Client: How can a binder grip a helical surface where greasy side chains lie among charged ones? My target is the exodeoxyribonuclease 7 small subunit from Planctomycetota.

Target: MAAKKQPKPDLSDDPSGLSFEEAMSQLETLIERIESGEVGLEESIAEYERGVKLIQRCKGVLATSEQRVEELSRQLREQDEADA

Starting minibinder: MDEKELKKEIDKKAEKLEKEAKEFSKEVNNNPNAVFVLELYAELFETAFDFITGLLEKGSDEGLKIVEKIIKWMKKFLFKFNKWIKKKFKKAKK

Structure prediction before any mutation:
Amino acid sequence: MAAKKQPKPDLSDDPSGLSFEEAMSQLETLIERIESGEVGLEESIAEYERGVKLIQRCKGVLATSEQRVEELSRQLREQDEADA
Amino acid sequence: MDEKELKKEIDKKAEKLEKEAKEFSKEVNNNPNAVFVLELYAELFETAFDFITGLLEKGSDEGLKIVEKIIKWMKKFLFKFNKWIKKKFKKAKK
């Protein structure tokens, strides 16, 4: 079926397409898996590494949002002065 | 909420969390899963703290909306972290 626009997820090694909320939700689940001890040591290491990547994704989204907020704030000030 | 009051609350909670994590780490040092969990929580809270303080320093209304979103998620993670600490800390005291 052609409706599956799923890029190659590369087995969760690439969280770059995730929203902030999606990344946080996945991180929550991942931590619970490590907490439970359901996975062995090698899997725990892999889950930890994915957790670090999820946090890095969140950092990227927040940094982009911060920059957009700064730019929008400047544009709104300039527009307000022009409209006056 | 006053920016000064919010920063004071964040600093106070961060200090308490750091103290509890140090005591917990000493008691569960030989549990690699506990170490992984602690490190993920530490990185997550550090990241959140850095962005909250940076956005509060800018003081924009849109930045405050982002801060509120971050705090909402951090409250959720803090609740889970505290529950996990109590579970492990109770076990380690035995």

Consultant: It must cover the hydrocarbon without stranding charges away from water. Every structure and outcome here is computed, with no experimental check. Substitutions are always in the binder, and each round is compared with the incumbent, the best design so far.

Client: How do N33I, Y41M and S60I change binding?

Consultant: They sharply erode predicted binding, leaving no reliable pose. In the first helix, N33 hydrogen-bonds to target S44 and the I34 backbone, which isoleucine's side chain cannot do. That may matter, but Y41, against target I31, and loop residue S60 change too.

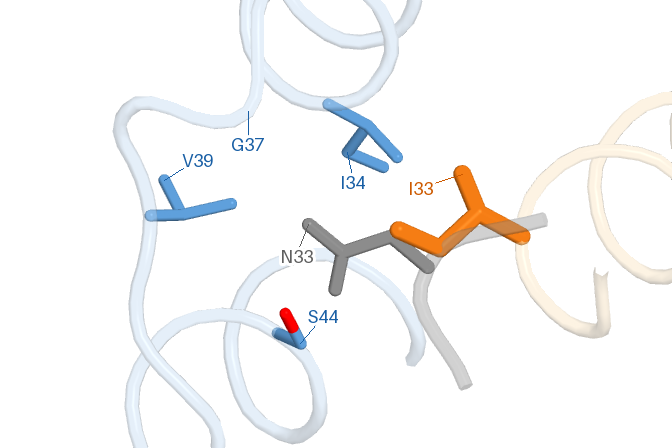
N33I near target I34, V39 and S44, with the old side chain gray, the new orange and target residues blue. The close-ups each come from a single predicted structure, whose polar contacts are dashed; the text counts only contacts that most of the models share.

Client: Are L40M and K69Q a help or a hindrance?

Consultant: A large predicted hindrance. Methionine keeps leucine's contacts with target I31, Y48 and G51 and adds L27 and L30. In the second helix, however, neutral Q69 loses lysine's salt bridge to target E21 and its contact with F20. Either substitution could be responsible.

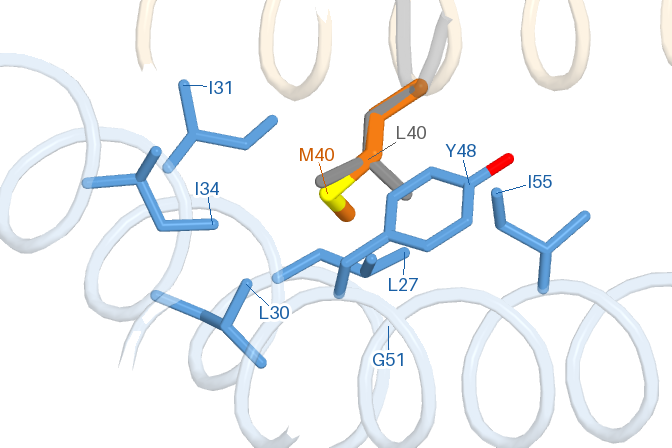
L40M amid target L27, L30, I31, Y48 and G51.

Client: Do P32A, L55M and F77W make it stickier?

Consultant: Yes, stickier in the model, so all are kept. Tryptophan sets a broader ring against the same target M24, L27, E28 and I31, while M55 reaches target V69 as well as E66. A32 only grazes target L41, where proline packed. Fuller coverage may explain the gain.

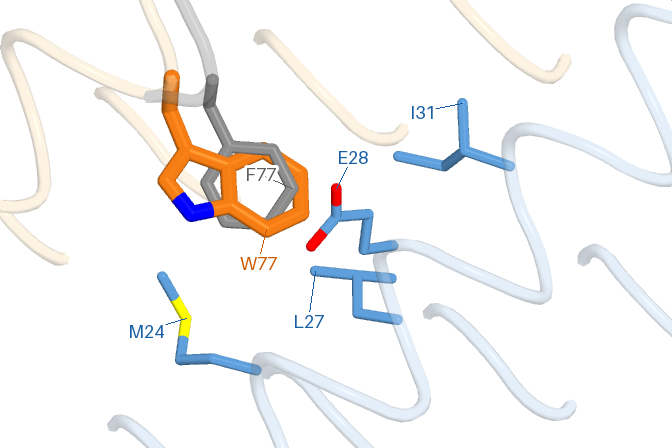
F77W against target M24, L27, E28 and I31.

Client: What's the verdict on N33D, E62D and K80L?

Consultant: Unfavorable: weaker predicted binding. D33 keeps the hydrogen bond to target S44 but, lacking an amide donor, loses the one to the I34 backbone. L80 gives up the salt bridge to target E28, and D62 shifts from target L72 to V69.

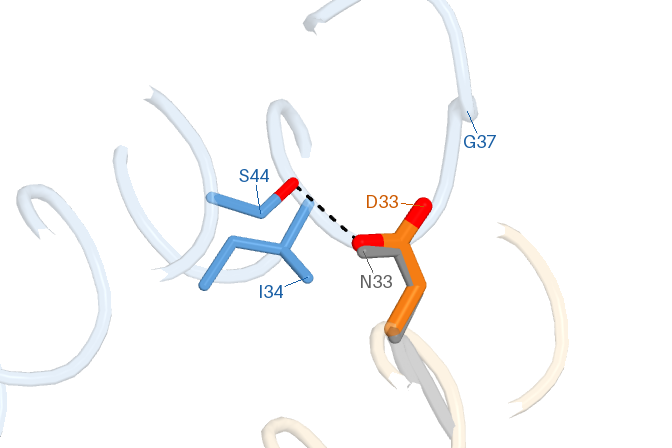
N33D beside target I34, G37 and S44.

Client: What do V37I and W73Y do?

Consultant: They boost predicted binding and join the incumbent. I37 brings extra hydrocarbon to the same target I31, I34 and E35, perhaps fitting more snugly. The smaller Y73 keeps target F20 and trades E21 for the greasier M24. Binder K87 also gains a salt bridge to target E35.

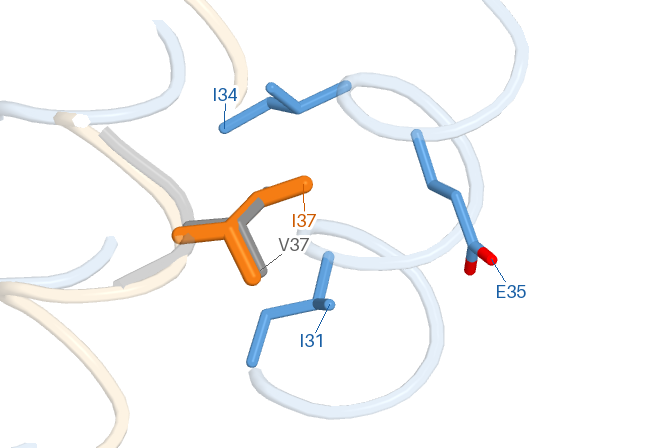
V37I against target I31, I34 and E35.

Client: Would I37E, F51Y, Y73V and K87M help?

Consultant: They are a major predicted hindrance, with no dependable pose. Glutamate would put negative charge by target I31, I34 and the acidic E35, just as M87 removes the bridge to E35. Y51 adds a hydroxyl near target L62, and V73 removes the ring from target F20 and M24.

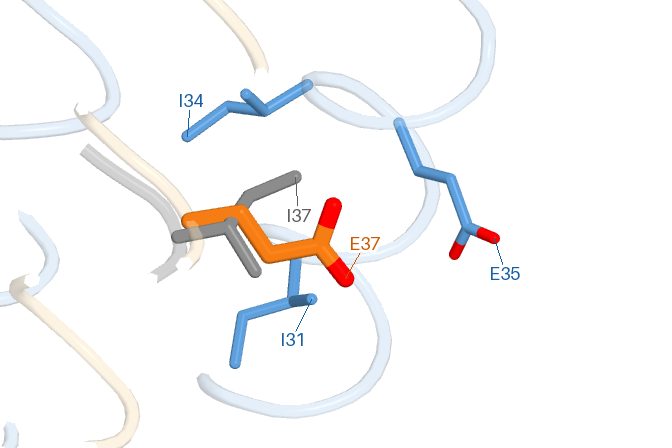
I37E near target I31, I34 and E35.

Client: Is it stickier with F36L, L40T and L44F?

Consultant: No, far less sticky by prediction, and the pose is uncertain. F36 lies on target S44, I45 and Y48; L40 on I31, Y48, G51 and V52; L44 on M24 and L27. Small, polar threonine might underfill its space, or phenylalanine crowd its own.

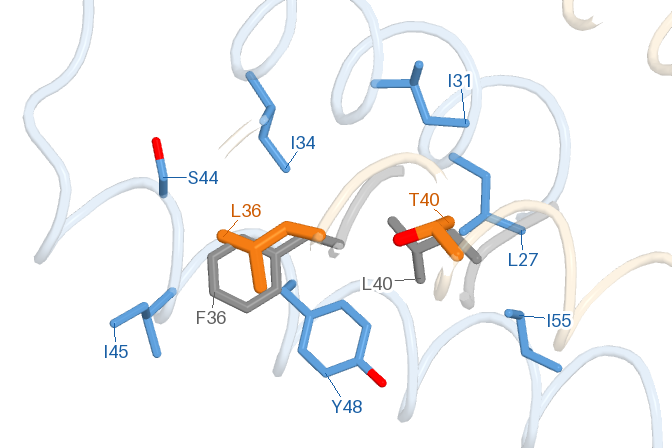
L40T and F36L near target I31, S44, I45 and Y48.

Client: Your verdict on N29K, E43K, L44K and F51L?

Consultant: Unfavorable: much weaker predicted binding, with no trustworthy pose. K44 would bring charge to greasy target M24 and L27, and K29 replaces an asparagine bonded to the target backbone at V39 and L41. The side chains on target I55 and L62 change too, so blame is unclear.

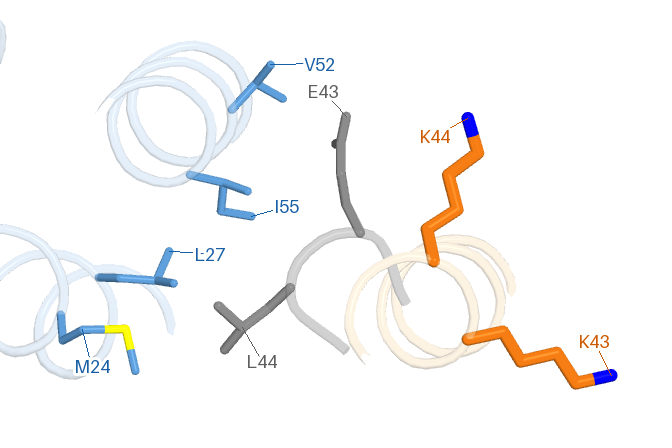
L44K and E43K, overlaid on the earlier design's pose, near target M24, L27, V52 and I55.

Client: How do A32S, Y73H and K76R affect binding?

Consultant: They leave predicted binding about as is, so the incumbent stays. H73 retains target F20 and M24 and adds a hydrogen bond to E21. R76 preserves the salt bridge to target E28, and S32 still only brushes target L41.

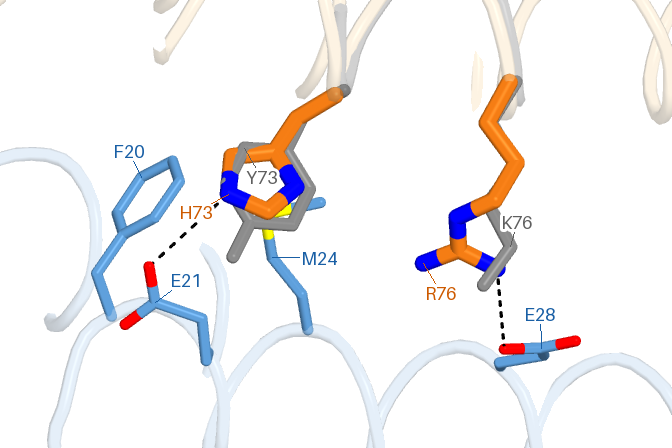
Y73H and K76R beside target F20, E21, M24 and E28.

Client: L40K and E62Y: help or hindrance?

Consultant: A severe predicted hindrance, without a convincing pose. Lysine would bury charge among target I31, Y48 and V52, a likely cost, though tyrosine also adds bulk by target L72.

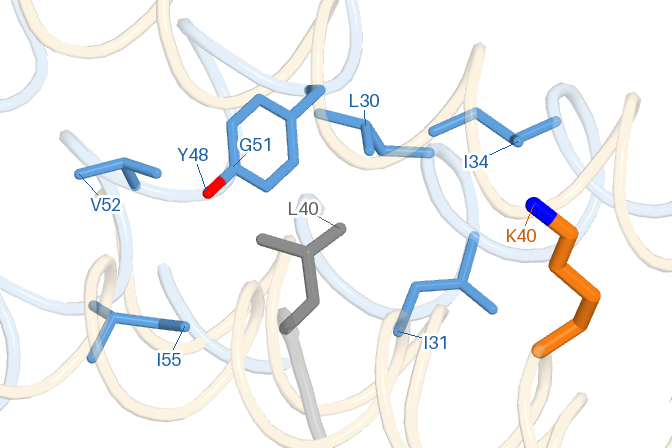
L40K, overlaid on the earlier design's pose, amid target I31, Y48, G51 and V52.

Client: Does L40K with N33V make it stickier?

Consultant: No, the model makes it far less sticky and again settles on no pose. The repeat casts suspicion on K40, but valine also removes the hydrogen bonds to target I34 and S44.

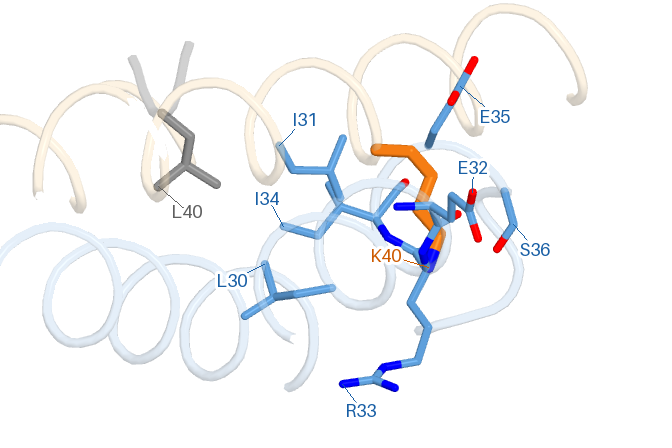
L40K, overlaid on the earlier design's pose, near target L30, I31 and I34.

Client: And the verdict on L44Y, E62D and K80F?

Consultant: Unfavorable: much weaker computed binding. Y44 keeps target M24 but loses L27, perhaps because a hydroxyl-bearing ring fits this greasy spot poorly. D62 hardly reaches target L72, and F80 loses hold of target E28.

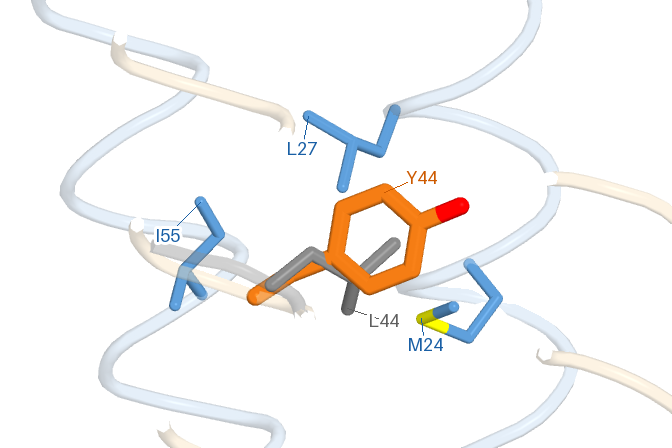
L44Y beside target M24, L27 and I55.

Client: What about I37L, M55F, K76E and W77R?

Consultant: They greatly erode predicted binding. R77 retains only target I31 from tryptophan's broad footprint, and E76 swaps the bridge to target E28 for a like charge; both are plausible costs. F55 keeps target V69 but loses E66, while L37 keeps isoleucine's partners.

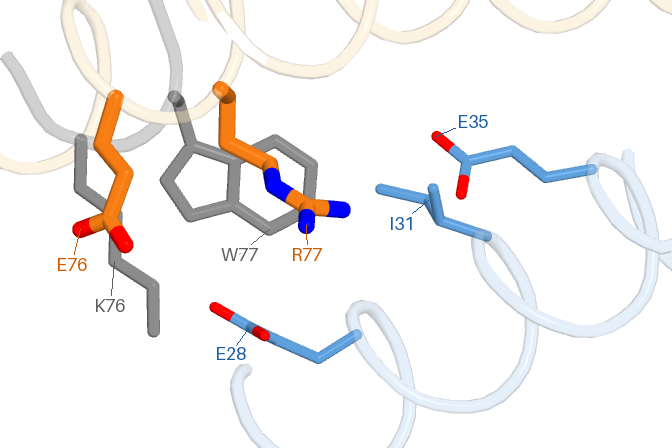
W77R and K76E, with the old binder overlaid on the new pose, near target E28, I31 and E35.

Client: Do E39D, T47V, A48L and K58I help or hinder?

Consultant: They help, by prediction, and all are carried forward. L48 reaches target F20 where alanine had no steady contact, D39 hydrogen-bonds to target Y48, and V47 stays on target K59. I58 leans on target E70, giving up lysine's salt bridge there. Added hydrophobic coverage may contribute, though no substitution is isolated.

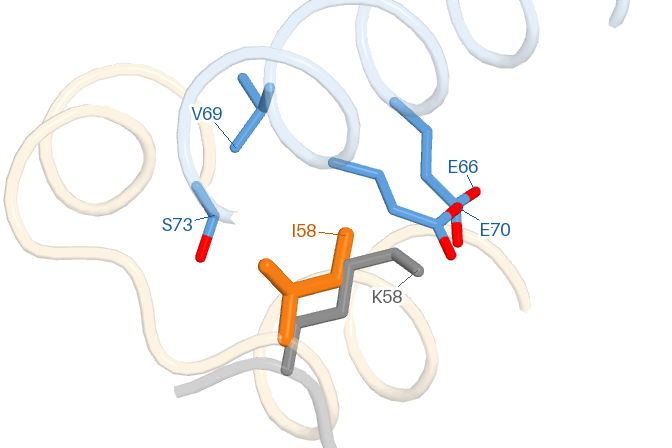
K58I beside target E66, V69, E70 and S73.

Client: Any stickier with F36L and K80L?

Consultant: No, about equally sticky in the model, so neither is kept. L36 still covers target S44, I45 and Y48, although binder N29 loses its backbone hydrogen bonds. L80 touches target E28 without a salt bridge. This suggests F36L and K80L were not the main trouble in their earlier rounds.

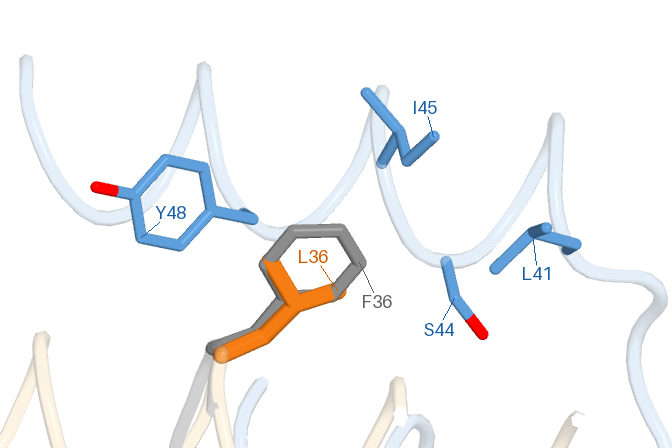
F36L against target L41, S44, I45 and Y48.

Client: What's the verdict on E43Q, G54K and K80L?

Consultant: Indifferent: no real predicted change. Q43 rests on target I55 as glutamate does, so charge seems unnecessary there. K54 packs against target E66, which glycine only skims, while L80 again forfeits the bridge to target E28.

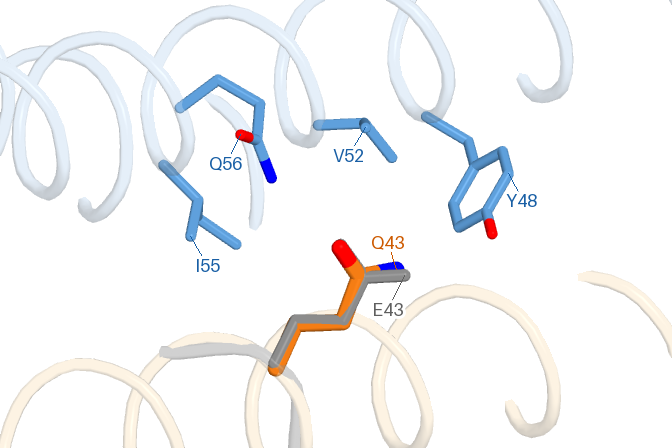
E43Q near target Y48, V52, I55 and Q56.

Client: Which design comes out best?

Consultant: The incumbent, carrying P32A, V37I, E39D, T47V, A48L, L55M, K58I, W73Y and F77W. Its modelled interface is confident, and its predicted binding is far better than the start's.

Final design: MDEKELKKEIDKKAEKLEKEAKEFSKEVNNNANAVFILDLYAELFEVLFDFITGMLEIGSDEGLKIVEKIIKYMKKWLFKFNKWIKKKFKKAKK

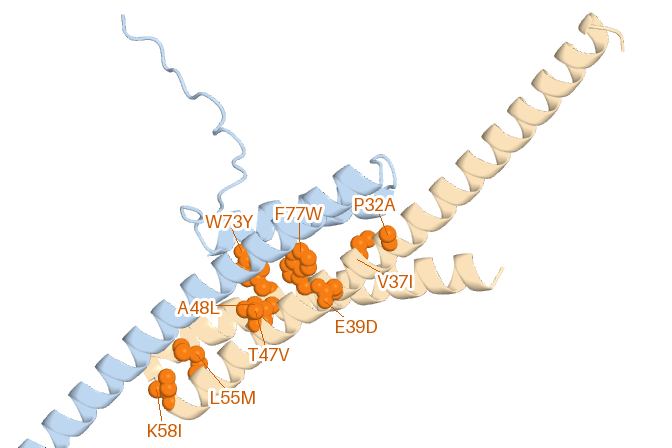
The final complex, with the target pale blue, the binder pale orange and side chains differing from the start as orange spheres.

Client: So what does this target want?

Consultant: The predictions favor a hydrophobic stripe along the binder's first helix: phenylalanine or leucine at 36, then I37, L40, L44, L48, F51 and M55, covering the target from I45 and I31 across to F20, L62 and V69. The second helix adds W77 over target M24, L27 and I31, and a ring at 73 over F20 and M24.

At the edges, they favor asparagine at binder 33 for target I34 and S44, D39 for target Y48, and positive side chains at 69, 76 and 87 facing target E21, E28 and E35. The bridge from binder K80 appears dispensable.

They argue against charge at binder 37, 40, 44 or 77, aromatic bulk at 44, and losing the amide at 33. Since substitutions always come in groups, each preference remains an inference.